Mutating a nanobody against a bAvd-like protein

The target is a bAvd-like domain-containing protein from the Parcubacteria group.

Target sequence: MSNFTSKPPPPQQISIPIVEHITRLYSEIYQFGKKIPKRDRFGLLARIENYCLACLELSLEATFTKSQNKSFILDKLQIKIEIIKRLARLGWNLKIIEQAKYLELETRLQTISKMTTGWLKYLDQKSRN

Starting nanobody, numbered sequentially along the chain: EVQLQASGGGLVRPGGSLRLSCAASGFGSKPDFDMWVRQAPGKGLEWVSAIFEEFGFKSYADSVKGRFTISRDNAKNTLYLQMNSLKPEDTAVYYCAKIGNSFLQGFEFYWGQGTQVTVSS

Backbone model:
Amino acid sequence: MSNFTSKPPPPQQISIPIVEHITRLYSEIYQFGKKIPKRDRFGLLARIENYCLACLELSLEATFTKSQNKSFILDKLQIKIEIIKRLARLGWNLKIIEQAKYLELETRLQTISKMTTGWLKYLDQKSRN
Amino acid sequence: EVQLQASGGGLVRPGGSLRLSCAASGFGSKPDFDMWVRQAPGKGLEWVSAIFEEFGFKSYADSVKGRFTISRDNAKNTLYLQMNSLKPEDTAVYYCAKIGNSFLQGFEFYWGQGTQVTVSS
Repeated sequence: MSNFTSKPPPPQQISIPIVEHITRLYSEIYQFGKKIPKRDRFGLLARIENYCLACLELSLEATFTKSQNKSFILDKLQIKIEIIKRLARLGWNLKIIEQAKYLELETRLQTISKMTTGWLKYLDQKSRN
Repeated sequence: EVQLQASGGGLVRPGGSLRLSCAASGFGSKPDFDMWVRQAPGKGLEWVSAIFEEFGFKSYADSVKGRFTISRDNAKNTLYLQMNSLKPEDTAVYYCAKIGNSFLQGFEFYWGQGTQVTVSS
């Protein structure tokens, strides 16, 4: 019989904390952007915000894509995470982002990167079996 | 207890339009964001769209960009998906979800029952 009337299966547990951390990252950057001059808010910060939203999109896509396709999506997610790390460091070097905020963002970005790498390793091990 | 129900599906010809609704009840706090997910016959789930109402941000999968519009009516606590220029490949069961922290569960996806959309000559 059809699964039409039932709820969809829950997402993999490994994806839930990644989605959560990316959601929090975006919220933190958005709130920070409200406190800086328009030049930087609509310049560097806007670029960082857009990459964060791209990460959220990729994480949702990976959550709901078949296993054989998830690795490609997660590779793209990892590239976006690295770009955000570089832009955040640039913001710190240009004194747009103070050191305490930069360290906070970097810690969350490292967490997301480690979780994404862990998901990729899980998928690689699963595909060999 | 959170209850979500997607509705507004039906049979439509290619190029047609439909508007899906997702009414919520029992949801005590505002979620972080809302989304639509679909499942085509014999296939897995596909993320379609998300909305961060608080930030005025909307996001779409590449397959639906320019054709679908997500929106939310806060007064009615209802999520919408306006689907235009429908194609046979849009045929699926469409589910809505609310995502965020609950008092007892931490960060979770709260799902509704789906609604069938069929695009066929």

All structures and effects on binding described here are computed predictions, not laboratory measurements.

1. Would ordering D32N give me a better binder than I have now? No, predicted binding is far worse. Asp32 in CDR1 touches target Thr23 and forms a salt bridge with target Arg24. Neutral asparagine holds no steady contact and the pose shifts, suggesting that the charge pair helps position the binder.

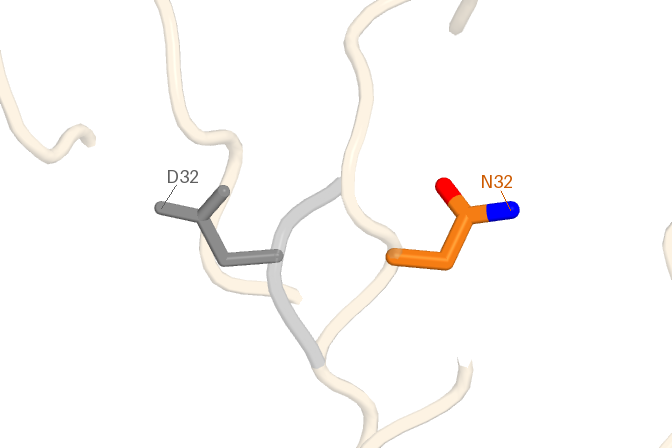
D32N, with the old binder laid onto the new pose, has its old side chain gray and new one orange; target residues, blue in close-ups, are too distant to appear. The close-ups each come from a single predicted structure, whose polar contacts are dashed; the text goes by what most predictions agree on, which may be fewer bonds.

2. Would you expect F107I to help this binder engage the target? No, it is predicted to hinder engagement severely. Phe107 in CDR3 rests against target Val19 and Glu20. With isoleucine the binder cannot be placed reliably, perhaps because the shorter side chain lacks the reach.

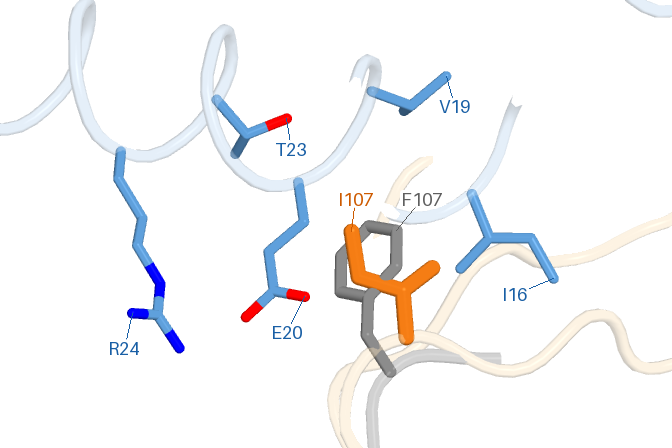
F107I beside target Val19 and Glu20.

3. Does F55I/N101H leave binding better or worse than in the best design so far? Far worse, by prediction. Phe55 in CDR2 covers target Tyr26, Ser27 and Tyr30, while Asn101 in CDR3 only grazes target Glu20 and Arg24. The variant finds no convincing position, and neither mutation can be blamed alone.

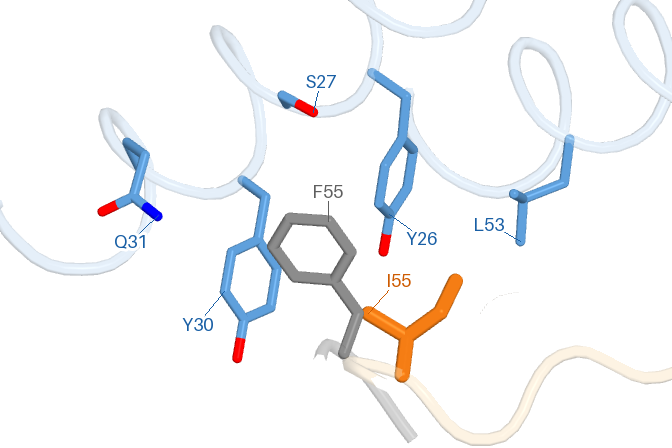
F55I beside target Tyr26, Ser27 and Tyr30.

4. Could you help me understand how F57I affects recognition of the target? Predicted recognition is essentially the same. At this CDR2 position, isoleucine meets target Leu53 as phenylalanine does, apparently preserving the hydrophobic contact. Ties are not carried forward, so the starting design stays.

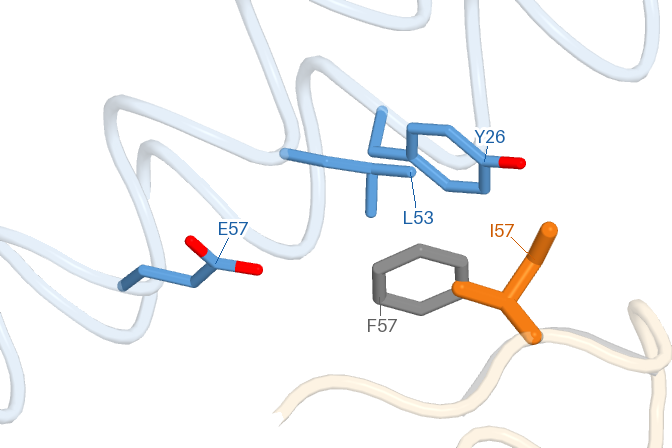
F57I near target Tyr26, Leu53 and Glu57.

5. Would swapping the best design so far for the F57R/F107S variant improve our hit? No, it is a large predicted setback. The binder gives up rings that touch target Leu53, Val19 and Glu20 for polar side chains, and no dependable pose emerges. Lost hydrophobic contact at either position could be responsible.

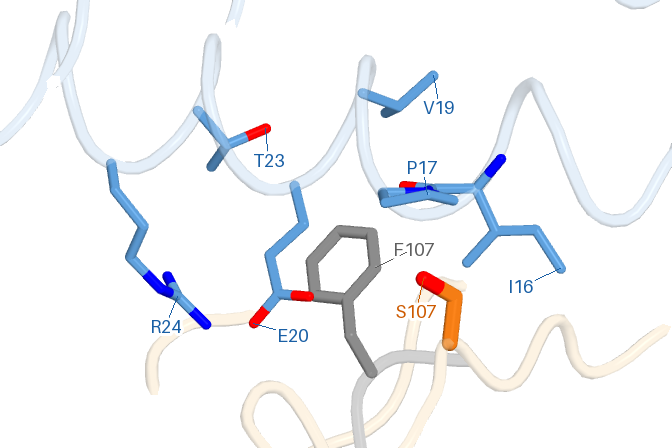
F107S, with the variant laid onto the earlier design's pose, near target Val19 and Glu20.

6. Would ordering F33Y/F107I give me a better binder? No, a much worse one is predicted. Phe33 in CDR1 lies against target Val19, Thr23 and Leu60, but the variant's placement is uncertain. F107I already does this alone, so the effect of tyrosine's added hydroxyl is unknown.

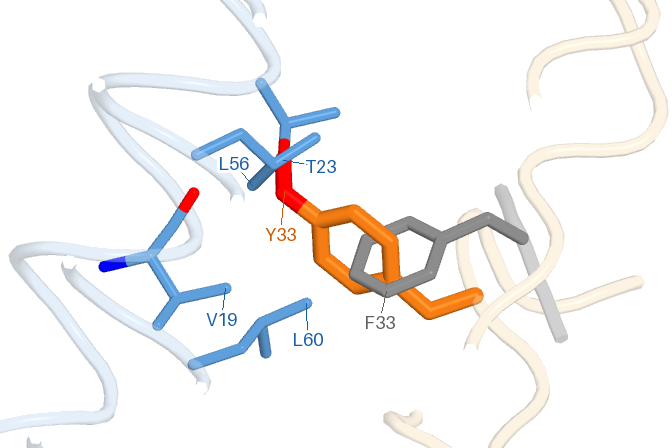
F33Y among target Val19, Thr23, Leu56 and Leu60.

7. Would you expect F52Y to help engagement? No, modelled engagement is far poorer. Phe52 in CDR2 nestles against target Thr23, Tyr26 and Leu56, whereas tyrosine merely brushes Thr23. Its hydroxyl probably fits this largely nonpolar spot badly, and new CDR3 contacts do not compensate.

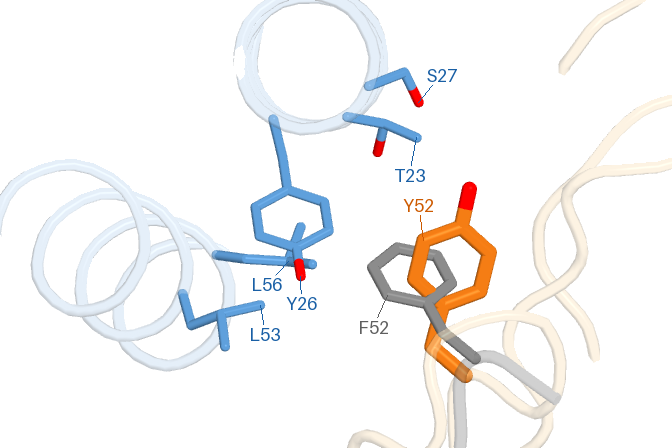
F52Y beside target Thr23, Tyr26 and Leu56.

8. Does D32T/F107R leave binding better or worse? Neither; predicted binding is about equal. Binder Thr32 lacks the salt bridge to target Arg24, but binder Arg107 forms one with target Glu20. The pose shifts, drawing binder Phe55 off target Tyr26 and Tyr30. One charge pair may be standing in for the other.

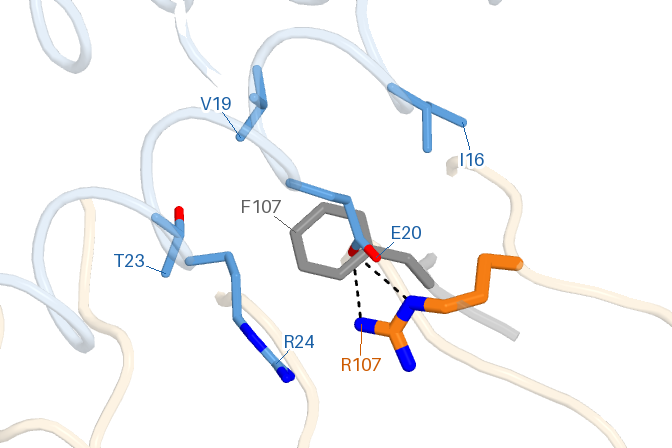
F107R near target Val19, Glu20 and Arg24.

9. What does S59R do to recognition of the target? Predicted recognition suffers greatly. Ser59 in CDR2 hydrogen-bonds to target Glu57. Arginine could in principle pair with that acid, yet the variant has no trustworthy pose, possibly because so long a side chain lacks room.

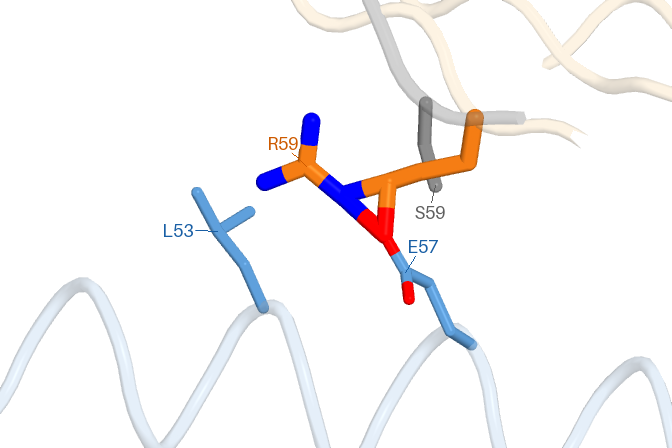
S59R beside target Leu53 and Glu57.

10. Would switching to the F107W variant improve our hit? No, it is predicted to be a lateral change. Tryptophan keeps the contact with target Glu20 and trades target Val19 for Thr23. This CDR3 position seems to accept a larger ring without profiting from it.

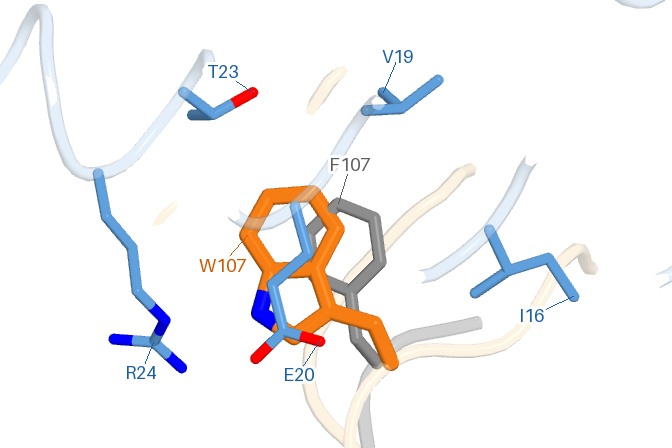
F107W near target Val19, Glu20 and Thr23.

11. Would ordering F33I give me a better binder than I have now? Yes, predicted binding is better, and this becomes the best design so far. Isoleucine touches target Leu56 instead of Val19, Thr23 and Leu60. Binder Met35 now reaches target Leu60, and binder Ile99 target Val19, so removing the ring may let its neighbours settle closer.

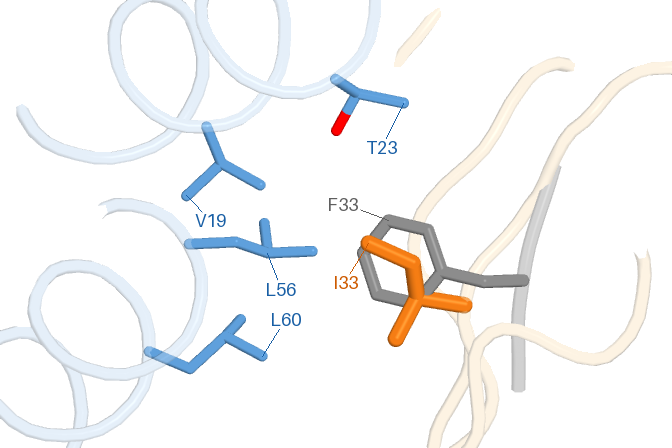
F33I among target Val19, Thr23, Leu56 and Leu60.

12. Would you expect adding F57L to help engagement? No, it is expected to hinder it. Binder Phe57 now contacts target Leu53 and Glu57; leucine keeps the first but exchanges the second for target Tyr26. Since isoleucine is tolerated in the starting design, shape or surroundings may matter beyond hydrophobicity.

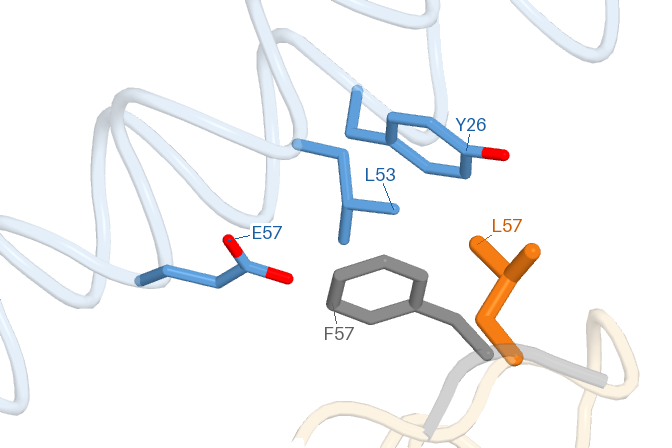
F57L near target Tyr26, Leu53 and Glu57.

13. Does F52M/S59G leave binding better or worse than in the best design so far? Better, by prediction, and both mutations are carried forward. Methionine retains target Tyr26 and Leu56 but leaves Thr23, while glycine gives up the hydrogen bond to target Glu57. Binder framework Trp47 gains target Glu57 and Glu61. A less bulky CDR2 may allow a closer fit, though neither mutation can be credited separately.

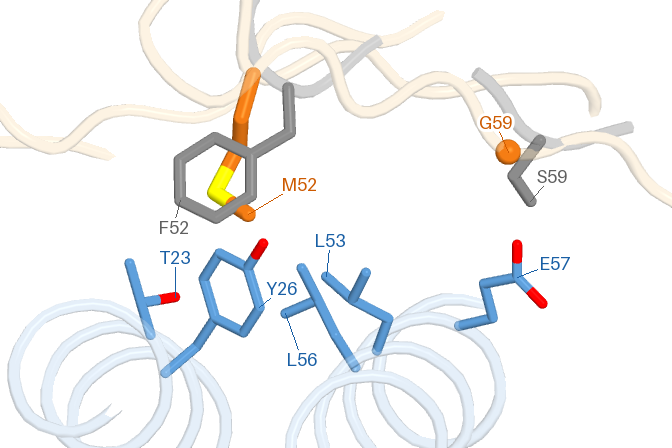
F52M/S59G beside target Tyr26, Leu56 and Glu57.

14. Can you explain the effect of F57R on recognition? Modelled recognition suffers. Arginine stays against target Leu53, hydrogen-bonds to target Tyr26 and forms a salt bridge with target Glu49, while leaving target Glu57. These attractive-looking contacts do not explain the decline, though stripping water from a charge can be costly.

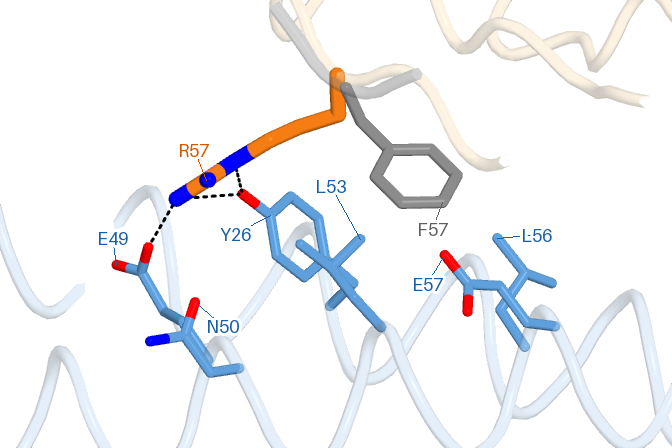
F57R among target Tyr26, Glu49, Leu53 and Glu57.

15. Would swapping the best design so far for the F55V variant improve our hit? No, a major setback is predicted. Valine still reaches target Tyr26 and Tyr30 but loses Ser27, and binder Met52 parts from target Leu56. A small branched side chain probably covers the two tyrosines less well than a flat ring.

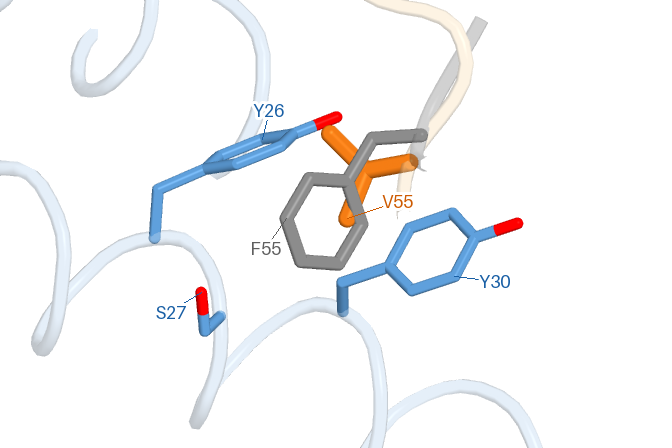
F55V beside target Tyr26, Ser27 and Tyr30.

16. Would ordering I99L give me a better binder? No, an equivalent one is predicted. Either isomer at this CDR3 position touches target Val19. Binder Asn101 and the Phe107 backbone gain hydrogen bonds to target Arg24 and Glu20 respectively, but Phe107 leaves target Val19, so the changes may cancel.

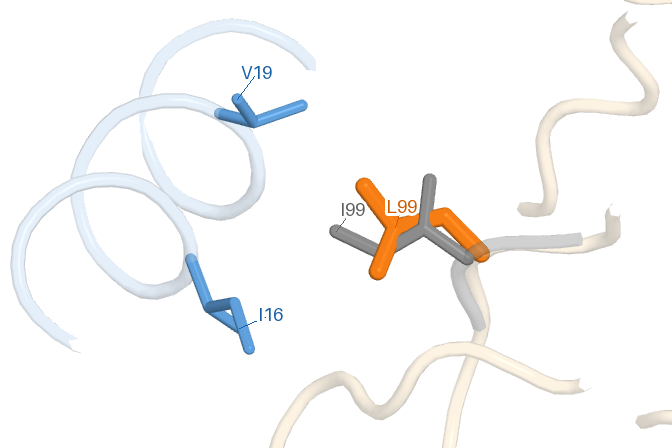
I99L near target Ile16 and Val19.

17. Would you expect F107Y to help this binder engage the target? No, computed engagement seems unaffected. Tyrosine stays on target Glu20 and meets target Ile16 instead of Val19. As with tryptophan, another large ring appears to serve equally well.

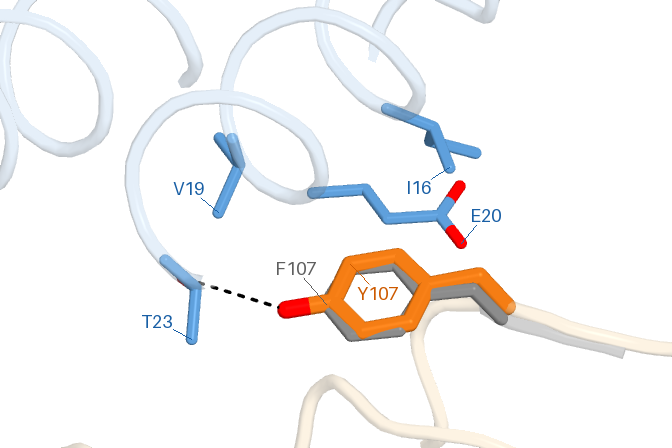
F107Y beside target Ile16, Val19 and Glu20.

18. Does F109I leave binding better or worse? Neither; the prediction is about equal. Phe109 in CDR3 spans target Pro11, Ile16, Thr63 and Phe64, of which isoleucine keeps only Phe64. New hydrogen bonds from elsewhere in CDR3 to target Arg24 and Glu20 may offset the loss.

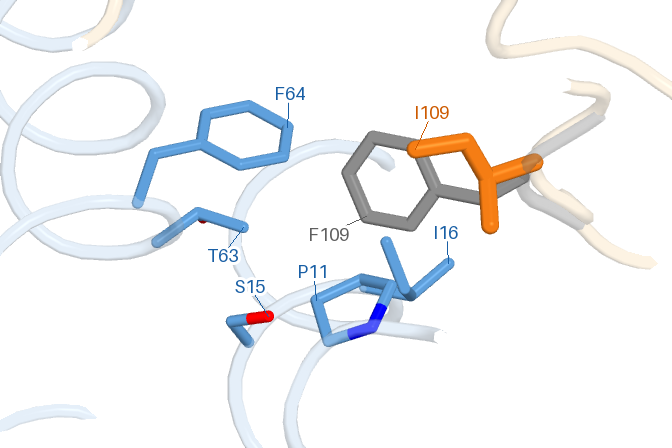
F109I among target Pro11, Ile16, Thr63 and Phe64.

The best design overall carries F33I/F52M/S59G and is predicted to bind far better than the starting nanobody, with a confidently modelled interface.

Final sequence: EVQLQASGGGLVRPGGSLRLSCAASGFGSKPDIDMWVRQAPGKGLEWVSAIMEEFGFKGYADSVKGRFTISRDNAKNTLYLQMNSLKPEDTAVYYCAKIGNSFLQGFEFYWGQGTQVTVSS

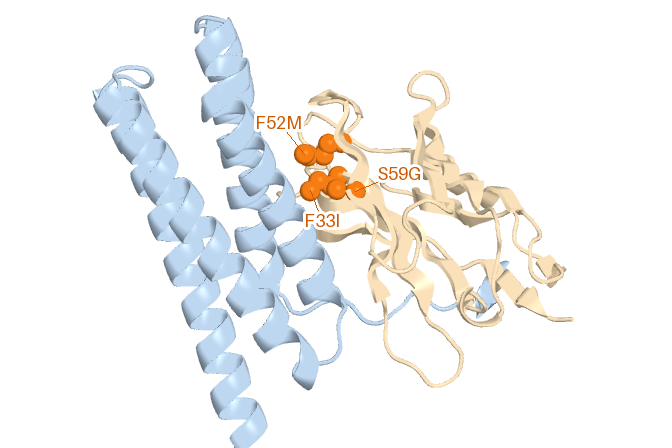
The whole final complex, with the target pale blue, the binder pale orange and the side chains changed by F33I/F52M/S59G as orange spheres.

For this target, the predictions favor a broad, mostly hydrophobic surface fitted against its helices. In the binder's CDR2, that means phenylalanine at 55 over target Tyr26, Ser27 and Tyr30, and phenylalanine at 57 against target Leu53 and Glu57. Less bulk is favored nearby: isoleucine at binder position 33, and methionine at 52 together with glycine at 59.

In CDR3, position 107 suits a large side chain beside target Glu20, with phenylalanine, tyrosine and tryptophan faring alike. Position 99 accepts isoleucine or leucine, and 109 phenylalanine or isoleucine. Binder Met35 and framework Val37, Leu45, Trp47, Tyr95 and Trp111 together cover the region around target Leu60, Phe64 and Pro8, though no variant tests them.

The predictions argue against smaller branched side chains at binder positions 55 and 107, tyrosine at 52, leucine or arginine at 57, arginine at 59, and removing the charge at 32 on its own. Overall they appear to reward fit, and an added hydrogen bond or salt bridge does not by itself bring better predicted binding.